Side-chain changes in an antibody Fv against a fungal acyl carrier protein

The target was a putative mitochondrial acyl carrier protein from Ascomycota: MLSRFSSQLRFISAVRPVIPKFQPLRFYSVARPDAEKRILKVVSSFDKIQDPKKVTPTSTFANDLGLDSLDAVEVVMAIEEEFSIQIPDKDADEITSVGDAISYITKNPEAK

The starting binder was an antibody Fv with these heavy and light variable domains: VH: EVQLQQSGPELVKPGASVKISCKASGYSFTILSVNWMKQSPEKSLEWIGEIVSFNNVVTDNQKFKAKATLTVDKSSSTAYMQLKSLTSEDSAVYYCARLLLHYWGQGTSVTVSS VL: DIVLTQSPASLAVSLGQRATISCRASESLDFDDVSYLQWYQQKPGQPPKVLIYAASNLVSGVPARFSGSGSGTDFSLNIHPVEEDDIAMYFCQQYYNEPLTFGGGTKLEIK

Predicted starting complex, target first:
Amino acid sequence: MLSRFSSQLRFISAVRPVIPKFQPLRFYSVARPDAEKRILKVVSSFDKIQDPKKVTPTSTFANDLGLDSLDAVEVVMAIEEEFSIQIPDKDADEITSVGDAISYITKNPEAK
Amino acid sequence: EVQLQQSGPELVKPGASVKISCKASGYSFTILSVNWMKQSPEKSLEWIGEIVSFNNVVTDNQKFKAKATLTVDKSSSTAYMQLKSLTSEDSAVYYCARLLLHYWGQGTSVTVSS
Amino acid sequence: DIVLTQSPASLAVSLGQRATISCRASESLDFDDVSYLQWYQQKPGQPPKVLIYAASNLVSGVPARFSGSGSGTDFSLNIHPVEEDDIAMYFCQQYYNEPLTFGGGTKLEIK
Repeated sequence: MLSRFSSQLRFISAVRPVIPKFQPLRFYSVARPDAEKRILKVVSSFDKIQDPKKVTPTSTFANDLGLDSLDAVEVVMAIEEEFSIQIPDKDADEITSVGDAISYITKNPEAK
Repeated sequence: EVQLQQSGPELVKPGASVKISCKASGYSFTILSVNWMKQSPEKSLEWIGEIVSFNNVVTDNQKFKAKATLTVDKSSSTAYMQLKSLTSEDSAVYYCARLLLHYWGQGTSVTVSS
Repeated sequence: DIVLTQSPASLAVSLGQRATISCRASESLDFDDVSYLQWYQQKPGQPPKVLIYAASNLVSGVPARFSGSGSGTDFSLNIHPVEEDDIAMYFCQQYYNEPLTFGGGTKLEIK
């Protein structure tokens, strides 16, 4: 068995090029401006939002946007879909504002 | 409405440590993320760092990494900042803030007297 | 670290006139068509209060005489007409990247 290229090294035909510099894991998380833009879009597009202009980076789901607990679950599920992640129920319960969602996404290495 | 209530003023000797609390209260308010700032007399504000409660990740300003330790207690909705090895240069007002720094605590004055 | 340079450090303006405060960033604060810059007002003994987010968006409850403009690296806060209640320190702050950084502040006084 060849050490470097023996079994895996058709990887050059199917595998990424050698990365010249090792990158930290947090470079894989979504940058804050990107997360903010995408989350604002998801929340403002939610059908129970009557005035999209009231959706700001700090809006609370219940008090500022008038969403009930079921609506908040649906918004969080839409965020899961947008960023291709699963948010555990215990964490989802703590996401009560647009700002909370932004903080969760930008500090979650799984978010895409 | 939404409040961040900080612990009271501290007068301490050089070399000591202090622990500042920041309690979130009010309706529909969670403590998922808290930022901390320092404001020295005659100086601008400096960001110390952020702690996120769901995974206890701390992102800090390298300048304060050895000075400040950030923690959070989800059950009491309280964030803490411990400042250690205090010198006169640490005399300042310290603030907690949430949600893109839109909600601020009232500030905690720390005075380090020689 | 992104450095924010405010000018002037101190500004004296007559009541009813326009005050203009500048903030220059050491690198662009833009992502797509949004600039990640906030403006704050701070009165003595109080925490800072956000006036404007994303360079130009007025926070709910802030008087319309405050406005923000600019993009990239150059930003301005305008106050028109200046009222006595506007005597305060004003800061810009970027939230484009960590560490979050603030401008050095501008003291507004009434002439």

Binder residues carry the prefix H: or L:, and target residues have none. Numbering runs sequentially along each chain, without an antibody scheme. Every structure and binding outcome here was computed, and none was measured.

The site had three main parts. The light chain covered a helical stretch of the target containing Pro33, Asp34, Glu36 and Lys37. CDR-H3 and the light-chain framework met a loop running from Thr56 to Thr58. The heavy chain also reached across a helical surface bearing Glu94, Asp100, Tyr104 and Lys107. Each variant was built on the running best, initially the starting design, and compared with it.

1. H:Leu100Gly was strongly disfavored by the calculation. This CDR-H3 leucine had rested against target Arg32, Pro57 and Thr58, spanning the helical stretch and the loop. With glycine, the complex had no reliable predicted arrangement. Removing the side chain probably emptied that junction, and glycine's flexibility may also have loosened the CDR. The starting design remained the running best.

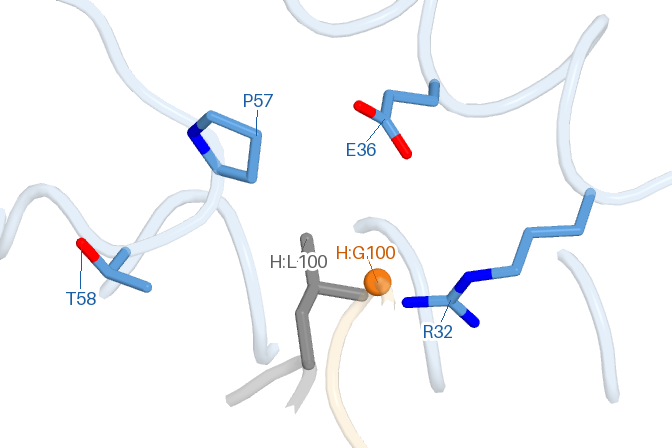
H:Leu100Gly beside Arg32, Glu36, Pro57 and Thr58, with the old side chain in gray, the new one in orange and target residues in blue. These views use one predicted model apiece and draw its polar contacts as dashes; the description keeps to bonds found in a majority of the models.

2. L:Tyr96Phe left predicted binding essentially unchanged. Either ring at this CDR-L3 position lay against target Pro33, so that contact did not seem to need the hydroxyl. Elsewhere, H:Leu32 picked up a contact with Ser103, without apparent benefit. The change was not carried forward.

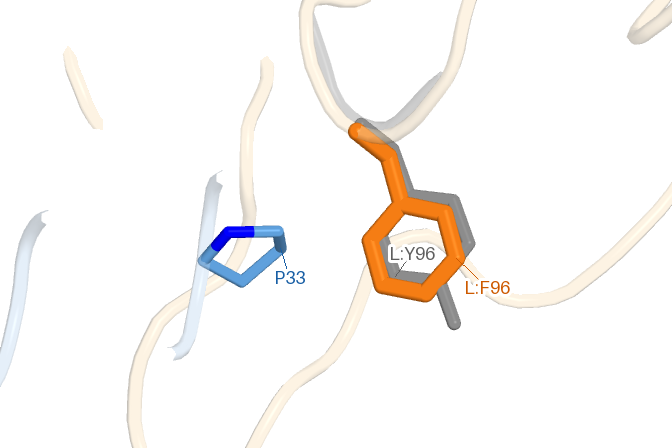
L:Tyr96Phe next to target Pro33.

3. With H:Leu100Pro, predicted binding was sharply reduced. The leucine's contacts with Arg32, Pro57 and Thr58 gave way to a complex that could not be modelled with confidence. Proline is nonpolar, but its ring folds back onto the backbone and restricts its shape. Since glycine had also fared badly, the position probably needed leucine's reach, a backbone shape that leucine allows, or both. Leucine stayed.

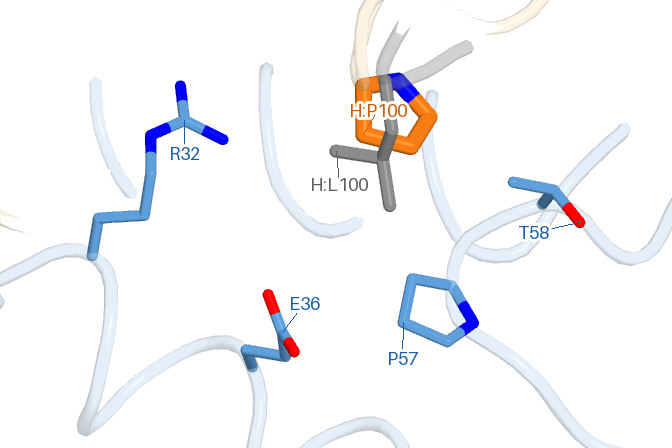
H:Leu100Pro among target Arg32, Glu36, Pro57 and Thr58.

4. H:Val52Glu was predicted to weaken binding greatly. The valine, in CDR-H2, had nestled against target Lys107, and the variant yielded no dependable binding geometry. A glutamate near a lysine can look attractive, but Lys107 already had salt bridges to H:Glu50 and L:Glu98. Another acid may have crowded those charges while removing a compact nonpolar surface suited to the lysine's hydrocarbon stem. The change was dropped.

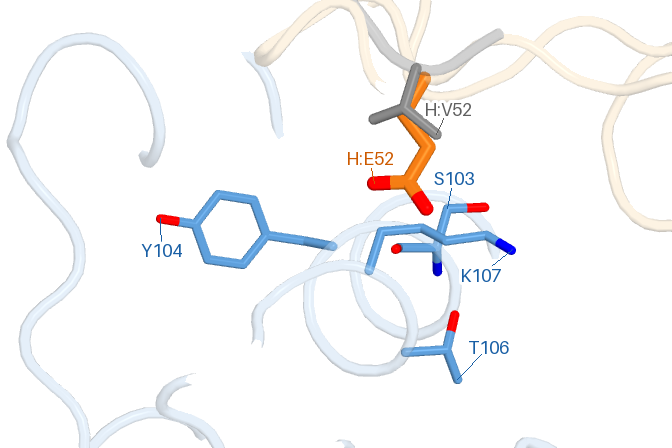
H:Val52Glu overlaid on the earlier design's pose, with target Ser103, Tyr104, Thr106 and Lys107.

5. The calculation heavily disfavored H:Glu50Thr. This CDR-H2 glutamate had formed a salt bridge with target Lys107, and with threonine the placement of the Fv became uncertain. Threonine is shorter and uncharged, so it probably could neither reach the lysine's tip nor balance its charge. Glutamate was retained.

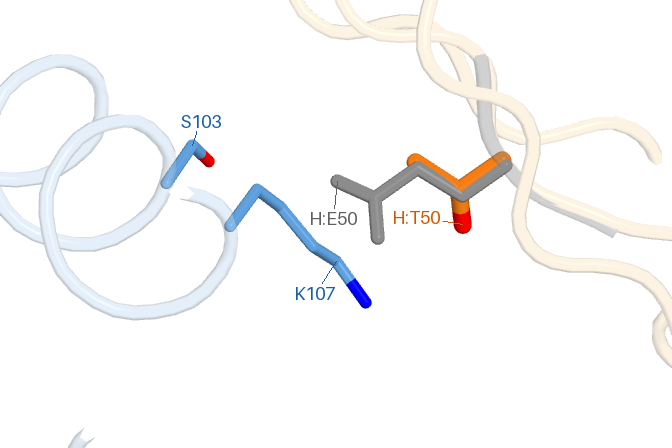
H:Glu50Thr superimposed on the earlier design's pose, near target Ser103 and Lys107.

6. H:Glu50Tyr also brought a large reduction in predicted binding. It removed the same salt bridge to Lys107, and again no trustworthy complex emerged. Tyrosine offers length and a hydroxyl but no negative charge. That both a small and a large neutral residue fared so poorly suggested that the charge mattered, although the ring's bulk may have added to the cost. The starting design still stood.

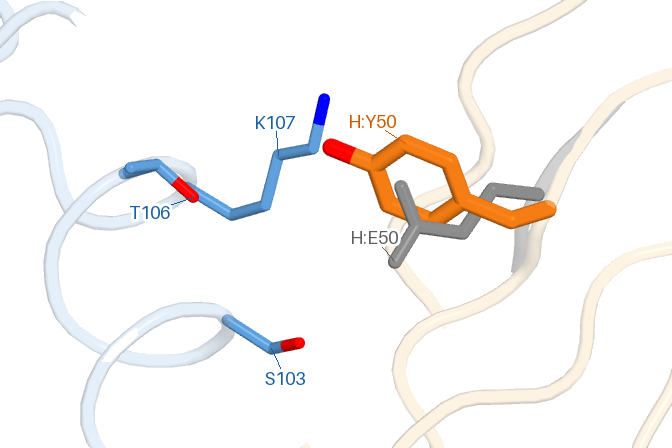
H:Glu50Tyr placed on the earlier design's pose, alongside target Ser103, Thr106 and Lys107.

7. H:Ser53Arg was predicted to weaken binding. The CDR-H2 serine had only grazed target Glu94, whereas arginine lay against it and formed a salt bridge. The added contacts did not explain the decline. Possibly a long, flexible cation was costly to hold in place beside an acid already paired with the framework residue H:Lys74. Serine was kept.

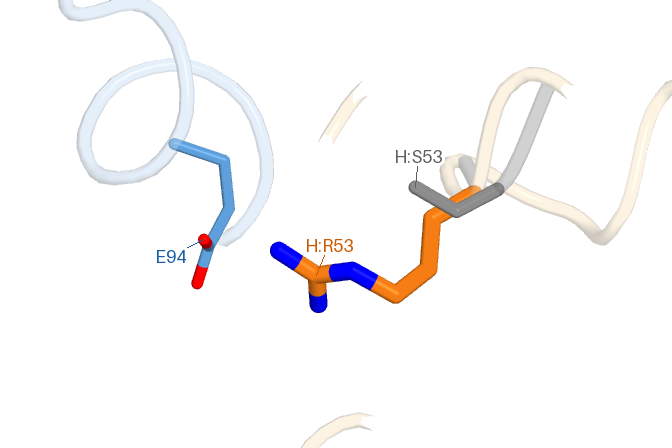
H:Ser53Arg and target Glu94.

8. Predicted binding was reduced by H:His102Tyr. Both rings at this CDR-H3 position touched target Thr58, and the neighboring H:Leu99 gained a contact with Asp100, so the contacts gave no clear reason for the loss. The larger ring may have fitted less comfortably against the target loop. Histidine remained.

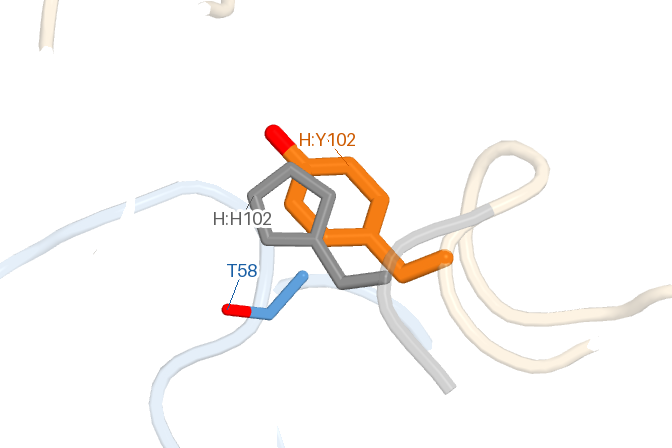
H:His102Tyr beside target Thr58.

9. For H:Leu32Gly, predicted binding fell steeply. This CDR-H1 leucine had leaned on target Glu94 and Asp100, and without it the Fv found no convincing position on the target. Even acidic residues have nonpolar carbons that a leucine can cover. Glycine presumably gave up that fit and made the CDR more flexible. The change was set aside.

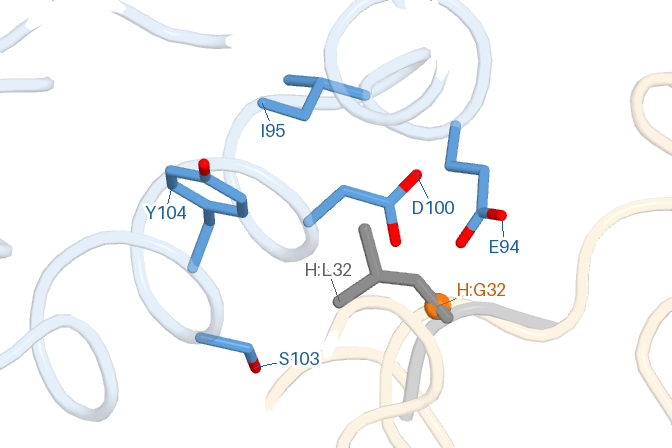
H:Leu32Gly with target Glu94, Ile95, Asp100, Ser103 and Tyr104.

10. L:Tyr36Phe was predicted to strengthen binding. The CDR-L1 tyrosine had sat against target Pro33 and Glu36 and made a hydrogen bond to the Pro33 backbone. Phenylalanine preserved the ring contacts but lost the hydrogen bond. A hydroxyl must shed water to enter an interface, and this one's bond may not have repaid that cost, or may have held the ring at a less suitable angle. This variant became the running best.

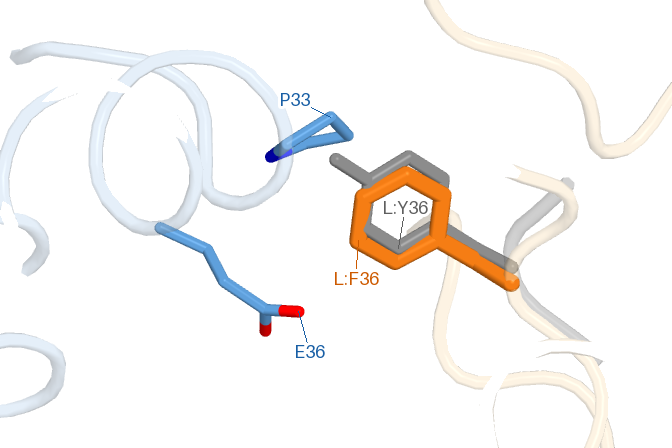
L:Tyr36Phe against target Pro33 and Glu36.

11. H:Tyr27Arg made no appreciable difference to predicted binding. In the running best, this CDR-H1 tyrosine touched target Asn63, while arginine made no consistent contact with the target. The Asn63 contact therefore appeared to contribute little. With nothing gained, the running best kept its tyrosine.

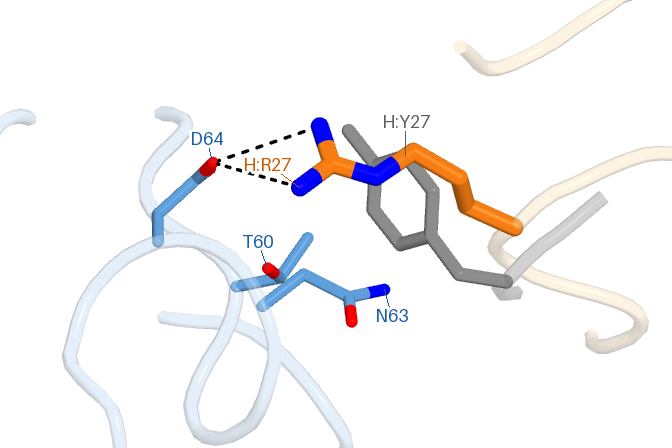
H:Tyr27Arg in the vicinity of target Thr60, Asn63 and Asp64.

12. L:Asp32Ser was disfavored by the calculation. The CDR-L1 aspartate had lain alongside target Lys37 and formed a salt bridge with it, whereas serine offered only a hydrogen bond. A neutral hydroxyl was apparently an incomplete substitute for a carboxylate opposite this lysine. The change was not adopted.

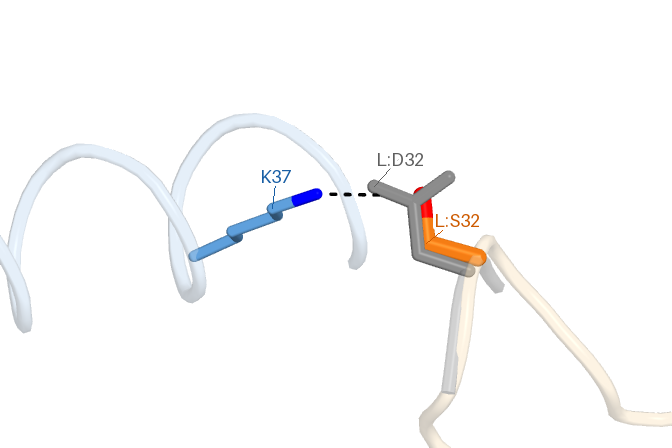
L:Asp32Ser facing target Lys37.

13. With H:His102Phe, predicted binding was reduced. Phenylalanine still met target Thr58, as histidine had, but H:Leu32 lost its contact with Glu94. Tyrosine had also been disfavored here, so its hydroxyl was unlikely to be the whole problem. Histidine's smaller ring or its polar nitrogens may have suited this spot better, and it stayed.

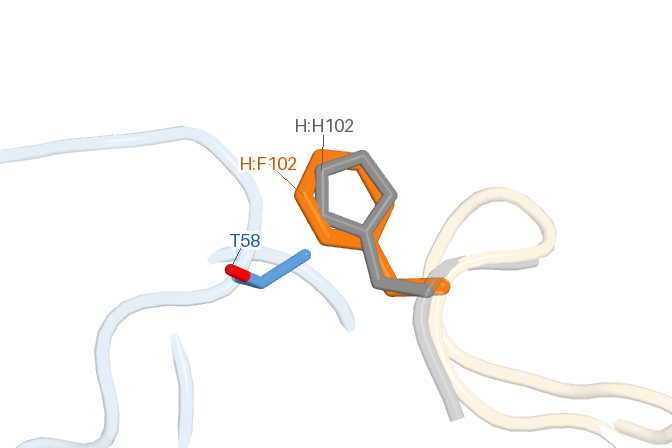
H:His102Phe next to target Thr58.

14. L:Tyr96Phe, now made alongside L:Tyr36Phe, improved predicted binding. The ring touched target Pro33 both before and after, so the contacts did not reveal why a change that had been neutral in variant 2 now helped. The rings at L:36 and L:96 both met the same proline, and removing one hydroxyl may have let the pair settle better once the other was gone. The double change became the running best.

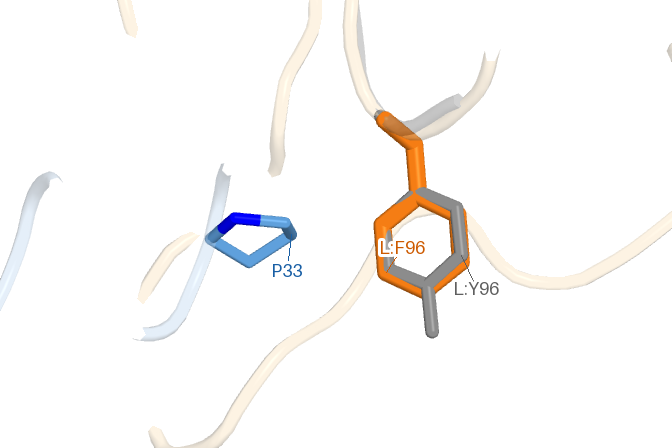
L:Tyr96Phe and target Pro33.

15. H:His102Tyr, made on this new background, was strongly disfavored by the calculation. The ring remained against target Thr58, and L:Asp32 gained a backbone hydrogen bond with Lys37. However, H:Leu99 lost its contact with Thr58, and H:Ser53 lost a hydrogen bond that it made to Glu94 in the running best. These scattered effects suggested that the larger ring had shifted the Fv on the target. Histidine was retained.

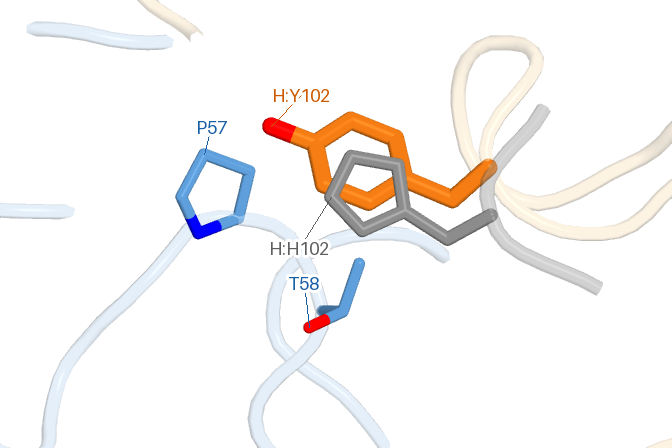
H:His102Tyr near target Pro57 and Thr58.

16. H:Val52Phe was predicted to weaken binding severely. Valine had fitted against target Lys107, but with phenylalanine no binding arrangement could be assigned with confidence. Nonpolar character alone was evidently not enough. Taken with the glutamate in variant 4, this suggested a tight space beside the lysine that suited a short, branched side chain. The running best was unchanged.

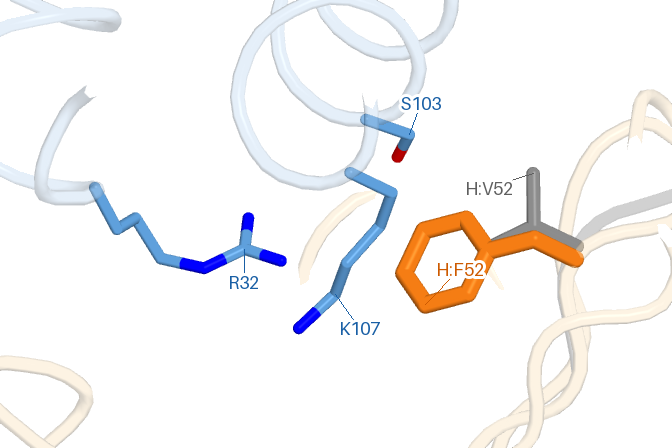
H:Val52Phe overlaid on the earlier design's pose, with target Arg32, Ser103 and Lys107.

The best design overall was variant 14, carrying L:Tyr36Phe + L:Tyr96Phe. Its predicted binding was far better than that of the starting design, although the modelled interface was only moderately confident.

Its sequences were: VH: EVQLQQSGPELVKPGASVKISCKASGYSFTILSVNWMKQSPEKSLEWIGEIVSFNNVVTDNQKFKAKATLTVDKSSSTAYMQLKSLTSEDSAVYYCARLLLHYWGQGTSVTVSS VL: DIVLTQSPASLAVSLGQRATISCRASESLDFDDVSFLQWYQQKPGQPPKVLIYAASNLVSGVPARFSGSGSGTDFSLNIHPVEEDDIAMYFCQQYFNEPLTFGGGTKLEIK

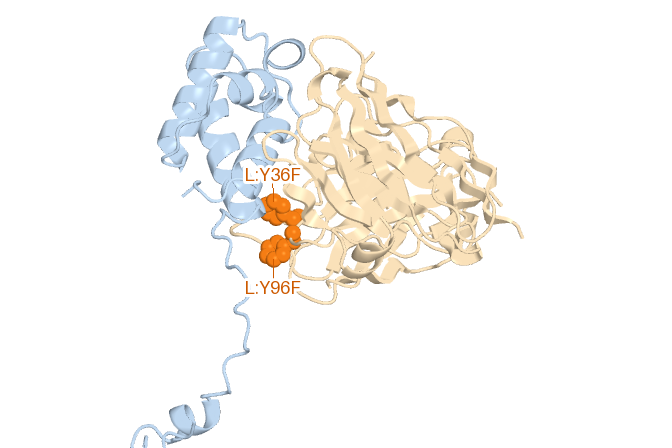
The whole final complex, with the target in pale blue, the binder in pale orange and the side chains that differ from the start as orange spheres.

For this target, the predictions favored a nonpolar aromatic surface around Pro33. In the final design, L:Phe31, L:Phe36 and L:Phe96 all met that proline. Phenylalanine was preferred to tyrosine at L:36, even at the cost of a hydrogen bond, and at L:96 once L:36 had been changed.

They also favored acidic partners for the target's lysines: H:Glu50 for Lys107, with compact H:Val52 beside it, and L:Asp32 for Lys37. The salt bridges from L:Glu98 to Lys107, H:Arg98 to Asp100 and H:Lys74 to Glu94 persisted in the final model, but their importance was not tested. Leucine was favored at H:32, which ended up against Asp100 and Tyr104, and at H:100, against Pro57. Histidine suited H:102 beside Thr58, and serine suited H:53 beside Glu94, while H:27 tolerated the loss of its ring.

The predictions argued against glycine in place of either leucine, proline at H:100, neutral replacements for H:Glu50 or L:Asp32, and larger rings at H:102. They also discouraged an acid or a bulky ring at H:52 and an arginine at H:53, even though that arginine added a salt bridge.